# A nanobody against the helical face of a HicA toxin

The surface this nanobody covers is formed mainly by two helical stretches of its target, a HicA family toxin from a type II toxin-antitoxin system of Nitrosomonadales. One lies near the start of the chain, and the other leads into the C-terminal tail.

Target sequence: MKYCSCKEINALVKALVREGWSFCRGGKHGKLLEPSGKIVLTVPSSPSDHRAFLNFKRDVRHVLSSLAM

Starting nanobody: EVQLVESGGGLVQPGGSLRLSCAASGRTDSTLRYGWFRQAPGKGRELVASIIILVDLLYYPDSVEGRFTISRDNAKRMVYLQMNSLRAEDTAVYYCAASRRLTGRYVYDYWGQGTQVTVSS

The two are predicted to dock like this:
Amino acid sequence: MKYCSCKEINALVKALVREGWSFCRGGKHGKLLEPSGKIVLTVPSSPSDHRAFLNFKRDVRHVLSSLAM
Amino acid sequence: EVQLVESGGGLVQPGGSLRLSCAASGRTDSTLRYGWFRQAPGKGRELVASIIILVDLLYYPDSVEGRFTISRDNAKRMVYLQMNSLRAEDTAVYYCAASRRLTGRYVYDYWGQGTQVTVSS
Repeated sequence: MKYCSCKEINALVKALVREGWSFCRGGKHGKLLEPSGKIVLTVPSSPSDHRAFLNFKRDVRHVLSSLAM
Repeated sequence: EVQLVESGGGLVQPGGSLRLSCAASGRTDSTLRYGWFRQAPGKGRELVASIIILVDLLYYPDSVEGRFTISRDNAKRMVYLQMNSLRAEDTAVYYCAASRRLTGRYVYDYWGQGTQVTVSS
């Protein structure tokens, strides 16, 4: 399933979904929920520059850090 | 299957530096984390660095934070451990490990054979 036109974001979302995260489309943008359902991230669908990827990557990193492995 | 081969171990004086390398081969496309562990004689295996590679999330225990740095070169499929300000208590066999999971801080699927690091005057 393709989640984003950006290859790097798409690869990251695929890995997260494999690890039990949920993806759903609501309105204009996709949403990504971590397994407990407490944190929701907006997935860029067609980002125009690399800043969108870096911001999304940082958001995912923050969530993963907060889950206290 | 992932194969991991460590290199770069040796004898170094206290305060010295050493860089360990880990060559990953095989089906590495599913790997989500790499880690470095160490085991001194008569002690348990201790995680000293890890990276979640898709987001570059790093972890170090307090015992090595500020002295050790994990890094990687994706094109060469290499993982590194830079060890600075080495102390006698850093003497151990160092292992590279790989995991296909994002969770399980100490649970890794694949392990190298290890490389000896000895810090002695």

Residues are numbered sequentially along each chain, not by an antibody scheme. All structures here are computed, and each mutation's effect is inferred from the modelled interface rather than measured.

Initially, the binder's CDR2 lies across target Leu12 and the helix bearing Lys57 to Ser65, while CDR3 reaches target Leu16, Glu19 and Met69. Each candidate is compared with the baseline, the best design so far.

## CDR2 across the helices

The first candidate, V55L, is predicted to stabilize the complex. Like valine, binder Leu55 rests against target Leu12, Lys57, Val60 and Arg61, with a backbone hydrogen bond to Arg61. Its longer side chain may fill this largely nonpolar patch better. Binder Thr103 gains a backbone hydrogen bond to target Glu19, although binder Asp56 and Leu57 lose some contacts. Leu55 joins the baseline.

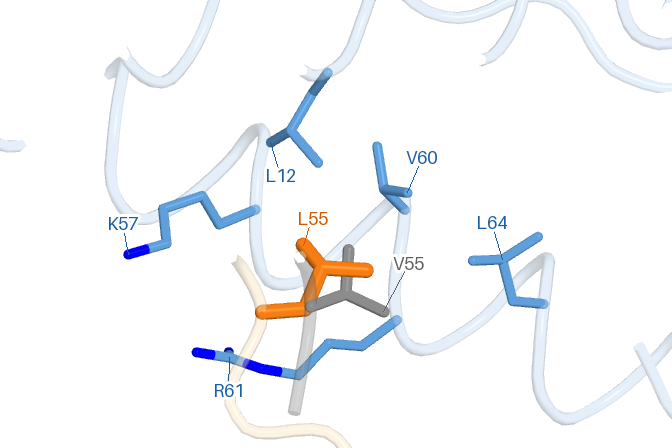
V55L beside target Leu12, Lys57, Val60, Arg61 and Leu64, with the old side chain gray, the new one orange and target residues blue. Throughout, dashed lines are the polar contacts of just the one model drawn; the description keeps to bonds found in a majority of the models.

With L57Y, predicted binding is stronger. Binder Leu57 has been left with only target Arg61 as a partner, whereas tyrosine also covers Leu64 and Ser65. A broad ring plausibly suits this stretch of helix, and the mutation is kept.

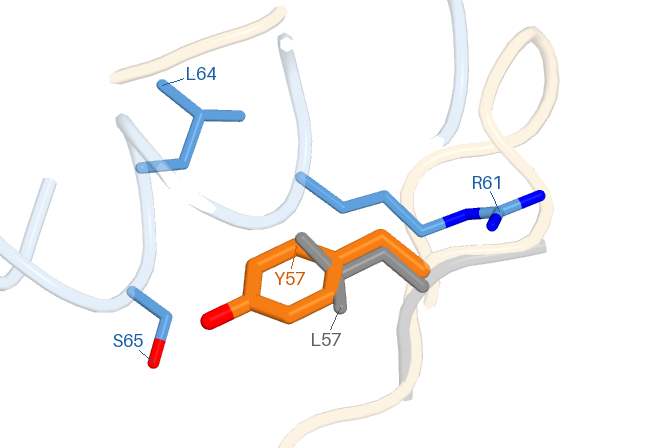
L57Y with target Arg61, Leu64 and Ser65.

L54A has a positive predicted effect and is carried forward. Binder Leu54 lies against target Ala11 and Leu12, while alanine only grazes Leu12 and Lys57. Elsewhere, binder Tyr57 gains a hydrogen bond to target Ser65, Leu102 regains target Leu16, and Arg105 forms a backbone hydrogen bond with target Met69. Removing bulk may let both loops settle.

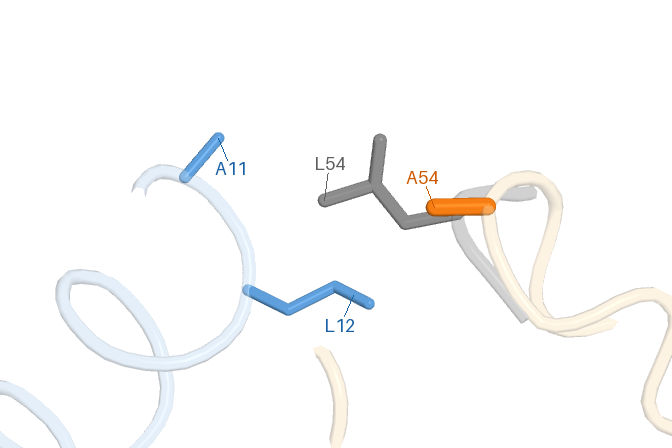
L54A with target Ala11 and Leu12.

The reversion L55V is predicted to destabilize the complex greatly. Binder Leu55 sits against target Leu12, Lys57 and Val60, but with valine no reliable binding arrangement emerges. Since the starting design also has valine, the loop may now depend more on leucine's reach.

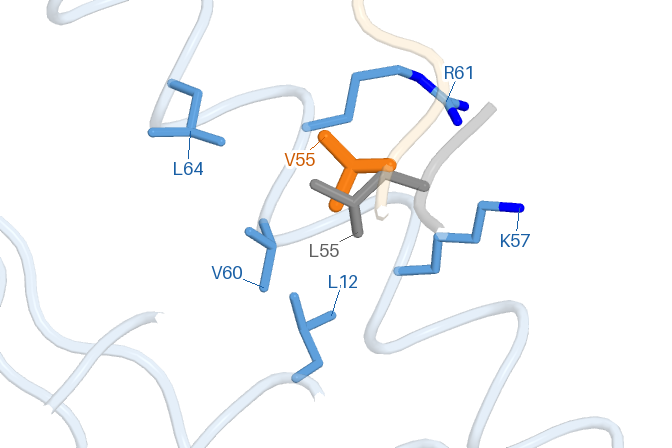
L55V with target Leu12, Lys57, Val60, Arg61 and Leu64.

Together, D56W and G104V are expected to hurt badly. Binder Asp56 gives up its salt bridge to target Lys57, and tryptophan merely brushes Arg61. In CDR3, Gly104's backbone hydrogen bond with target Met69 disappears, leaving valine in marginal contact with Glu19. This candidate alone cannot divide the blame.

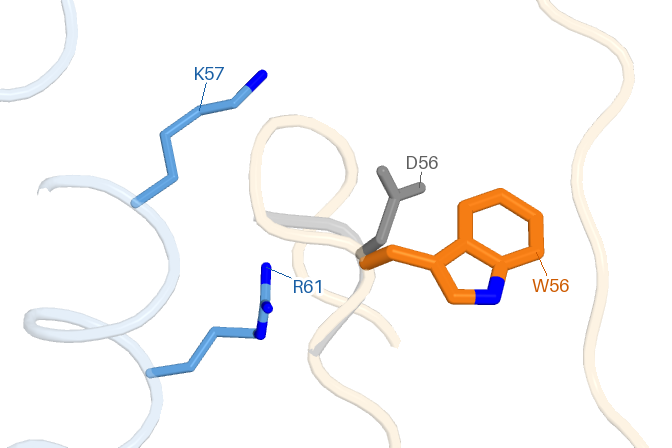
D56W with target Lys57 and Arg61.

## CDR3 between the first helix and the tail

Predicted binding is much weaker with R105G. Binder Arg105 leans on target Ala68 and shares a backbone hydrogen bond with Met69, while glycine holds no lasting contact. The salt bridge from binder Arg101 to target Glu19 also goes, suggesting that a more flexible loop shifts as a whole.

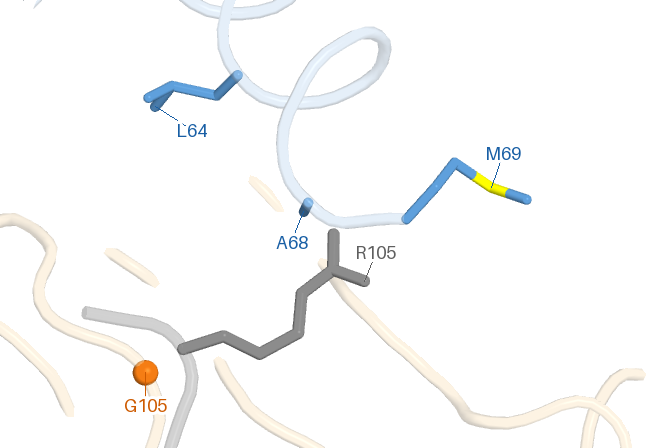
R105G with target Leu64, Ala68 and Met69.

Next door, G104P has a strongly negative predicted effect. Binder Gly104 hydrogen-bonds to the backbone of target Met69, but the proline variant has no dependable modelled placement. Proline lacks an amide hydrogen and restricts backbone angles, either of which could disrupt this pairing.

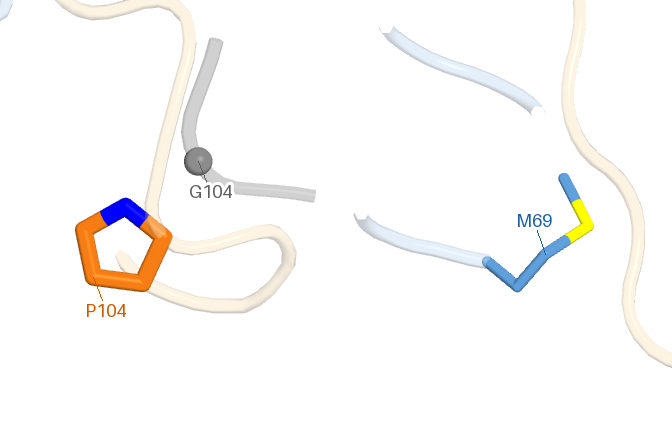
G104P with target Met69.

L102Y is also expected to hurt considerably. Tyrosine keeps binder Leu102's contacts with target Leu12, Ala15 and Leu16, along with its backbone hydrogen bond to Glu19. The losses lie elsewhere, including binder Arg101's salt bridge and Gly104's bond to target Met69. The larger ring may fit only by displacing its neighbors.

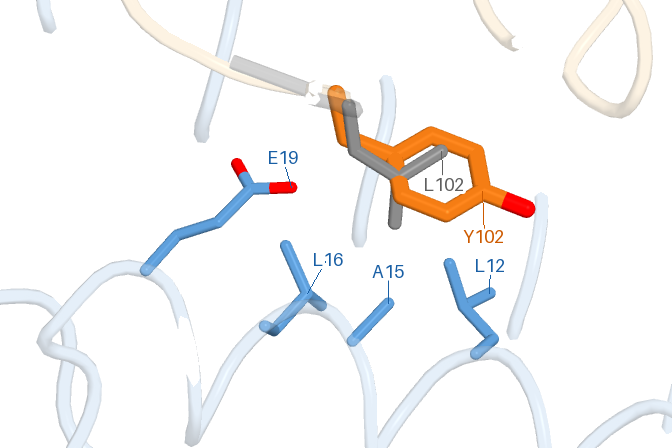
L102Y with target Leu12, Ala15, Leu16 and Glu19.

## Lys57 and the rim of the site

On its own, D56W is predicted to destabilize the complex severely. Binder Asp56's salt bridge to target Lys57 again gives way to a glancing contact with Arg61, and CDR3 loses backbone bonds to Met69. Replacing this charge with a bulky ring thus suffices for a large loss, leaving the separate effect of G104V unknown.

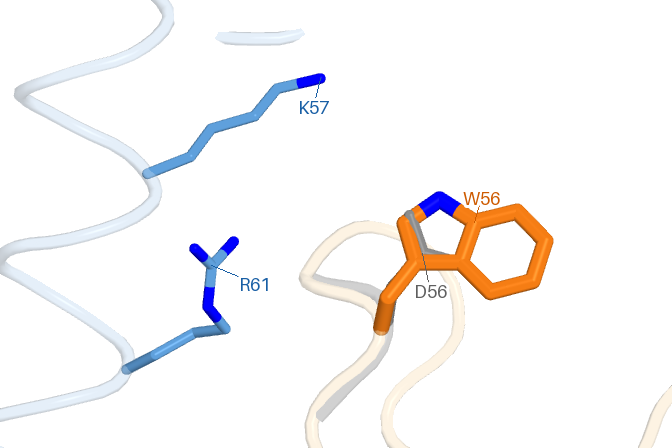
D56W with target Lys57 and Arg61.

I52V leaves predicted binding essentially unchanged, so the baseline stands. Binder Ile52 only skims target Leu64, and valine has no consistent partner. Although hydrogen bonds from binder Tyr57 and Arg105 drop out, this position appears to contribute little directly.

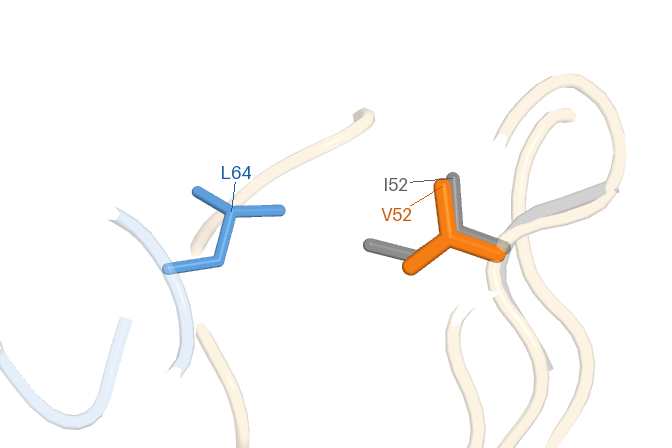
I52V with target Leu64.

The pair L32G and I52T is expected to help, and both enter the baseline. Binder Leu32, in CDR1, and Ile52 lightly touch target Ala15 and Leu64 respectively, and neither replacement keeps a regular contact. Meanwhile binder Thr103 gains packing against target Trp21 and Leu64, and Arg105 against Met69. Smaller rim residues may make room for CDR3, but neither mutation can be credited alone.

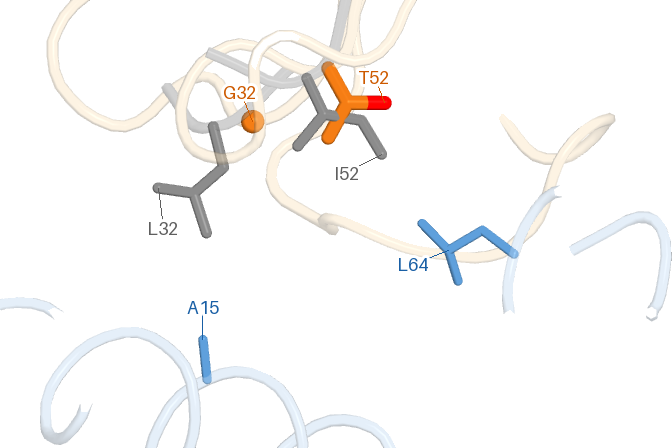
L32G and I52T with target Ala15 and Leu64.

## Both loops, from Glu19 to Met69

Combining L55V with R101L makes predicted binding far weaker. Binder Leu55 occupies the patch around target Val60, and Arg101 pairs with target Glu19; with both replaced, no trustworthy complex is modelled. L55V alone does this in an earlier baseline, so little can be concluded about R101L.

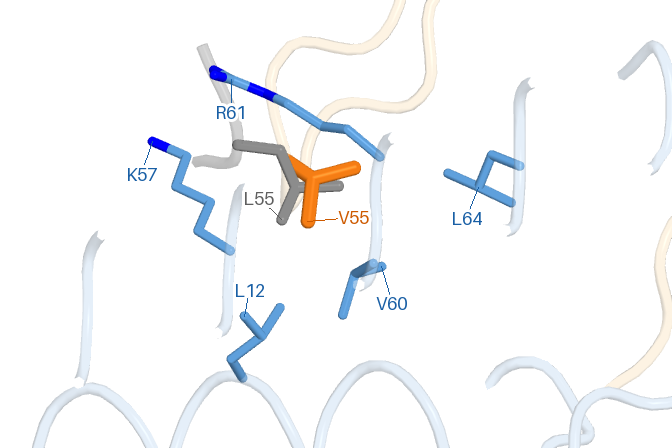
L55V with target Leu12, Lys57, Val60, Arg61 and Leu64.

For R105S, the predicted effect is large and negative. Binder Arg105 lies along target Ala68 and Met69, but serine scarcely reaches Met69 and loses the backbone bond. Binder Tyr57 finds new hydrogen bonds to the target's backbone, yet Arg101's salt bridge breaks. Like glycine, serine seems too small to hold the tail.

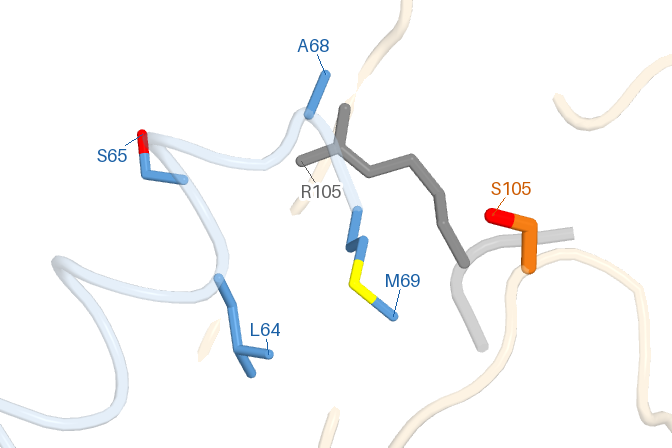
R105S with target Leu64, Ser65, Ala68 and Met69.

D56E is predicted to be about neutral and is not adopted. At binder position 56, glutamate preserves aspartate's salt bridge to target Lys57, suggesting that charge matters more than exact length.

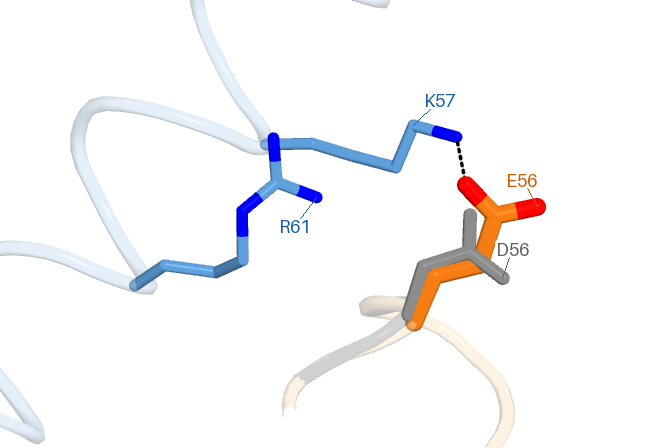
D56E with target Lys57 and Arg61.

R105L is expected to hurt, though less than glycine or serine. Leucine retains binder Arg105's packing against target Ala68 and Met69 but not the backbone hydrogen bond. A sizeable side chain apparently does part of the job, while arginine's length or charge may position the loop better.

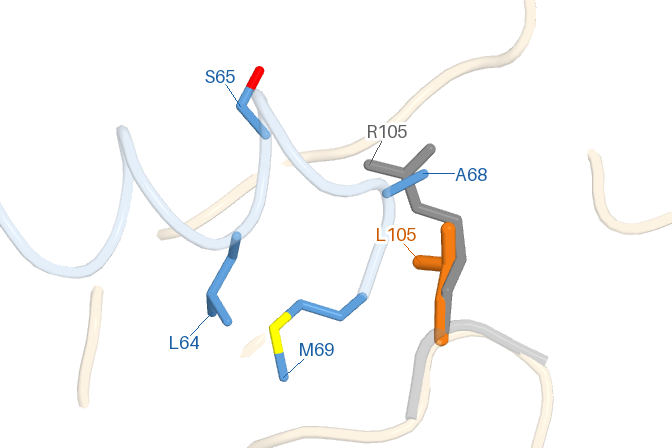
R105L with target Leu64, Ser65, Ala68 and Met69.

Y57D weakens predicted binding sharply. Binder Tyr57 spans target Arg61, Leu64 and Ser65, whereas aspartate touches only Arg61, without forming a salt bridge. As with the earlier leucine, reduced coverage of the helix is a likely cause.

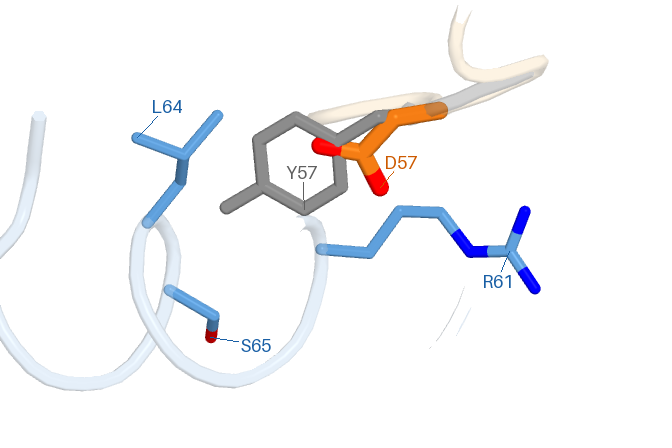
Y57D with target Arg61, Leu64 and Ser65.

R101G is predicted to destabilize the complex substantially. Binder Arg101 both lies against target Glu19 and forms a salt bridge with it, while glycine makes only faint contact. Binder Leu102 and Thr103 also lose packing, so the arginine probably helps anchor CDR3.

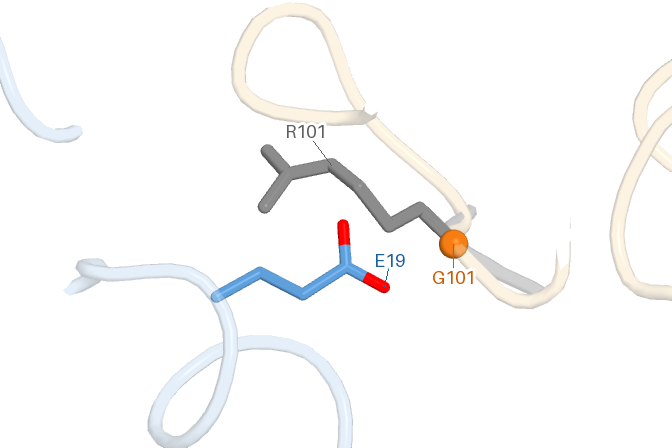
R101G with target Glu19.

## The interface as a whole

The best design carries L32G, I52T, L54A, V55L and L57Y. Its modelled interface is confident, and its predicted binding is much stronger than the starting nanobody's.

Final nanobody: EVQLVESGGGLVQPGGSLRLSCAASGRTDSTGRYGWFRQAPGKGRELVASITIALDYLYYPDSVEGRFTISRDNAKRMVYLQMNSLRAEDTAVYYCAASRRLTGRYVYDYWGQGTQVTVSS

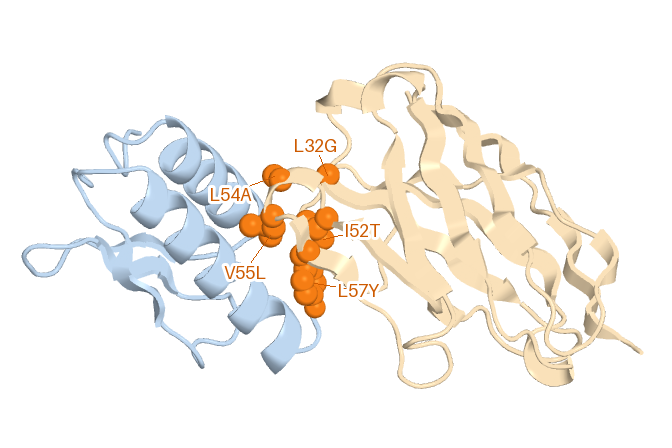
The final complex, with the target pale blue, the binder pale orange and side chains that differ from the start as orange spheres.

In CDR2, the predictions favor leucine at binder position 55 against target Leu12 and Val60, an acidic residue at 56 facing target Lys57, and tyrosine at 57 across target Arg61, Leu64 and Ser65.

In CDR3, they favor Arg101 opposite target Glu19 and Leu102 against target Ala15 and Leu16. Binder Thr103, never varied, hydrogen-bonds to Glu19 and contacts target Trp21, Leu64 and Met69. Gly104 and Arg105 suit the target's tail, both pairing with the backbone of Met69.

Around this core, the predictions favor alanine at binder position 54 and, as a pair, glycine at 32 and threonine at 52. They disfavor shortening the side chains at 55, 57, 101 or 105, placing bulky rings at 56 or 102, and putting proline at 104.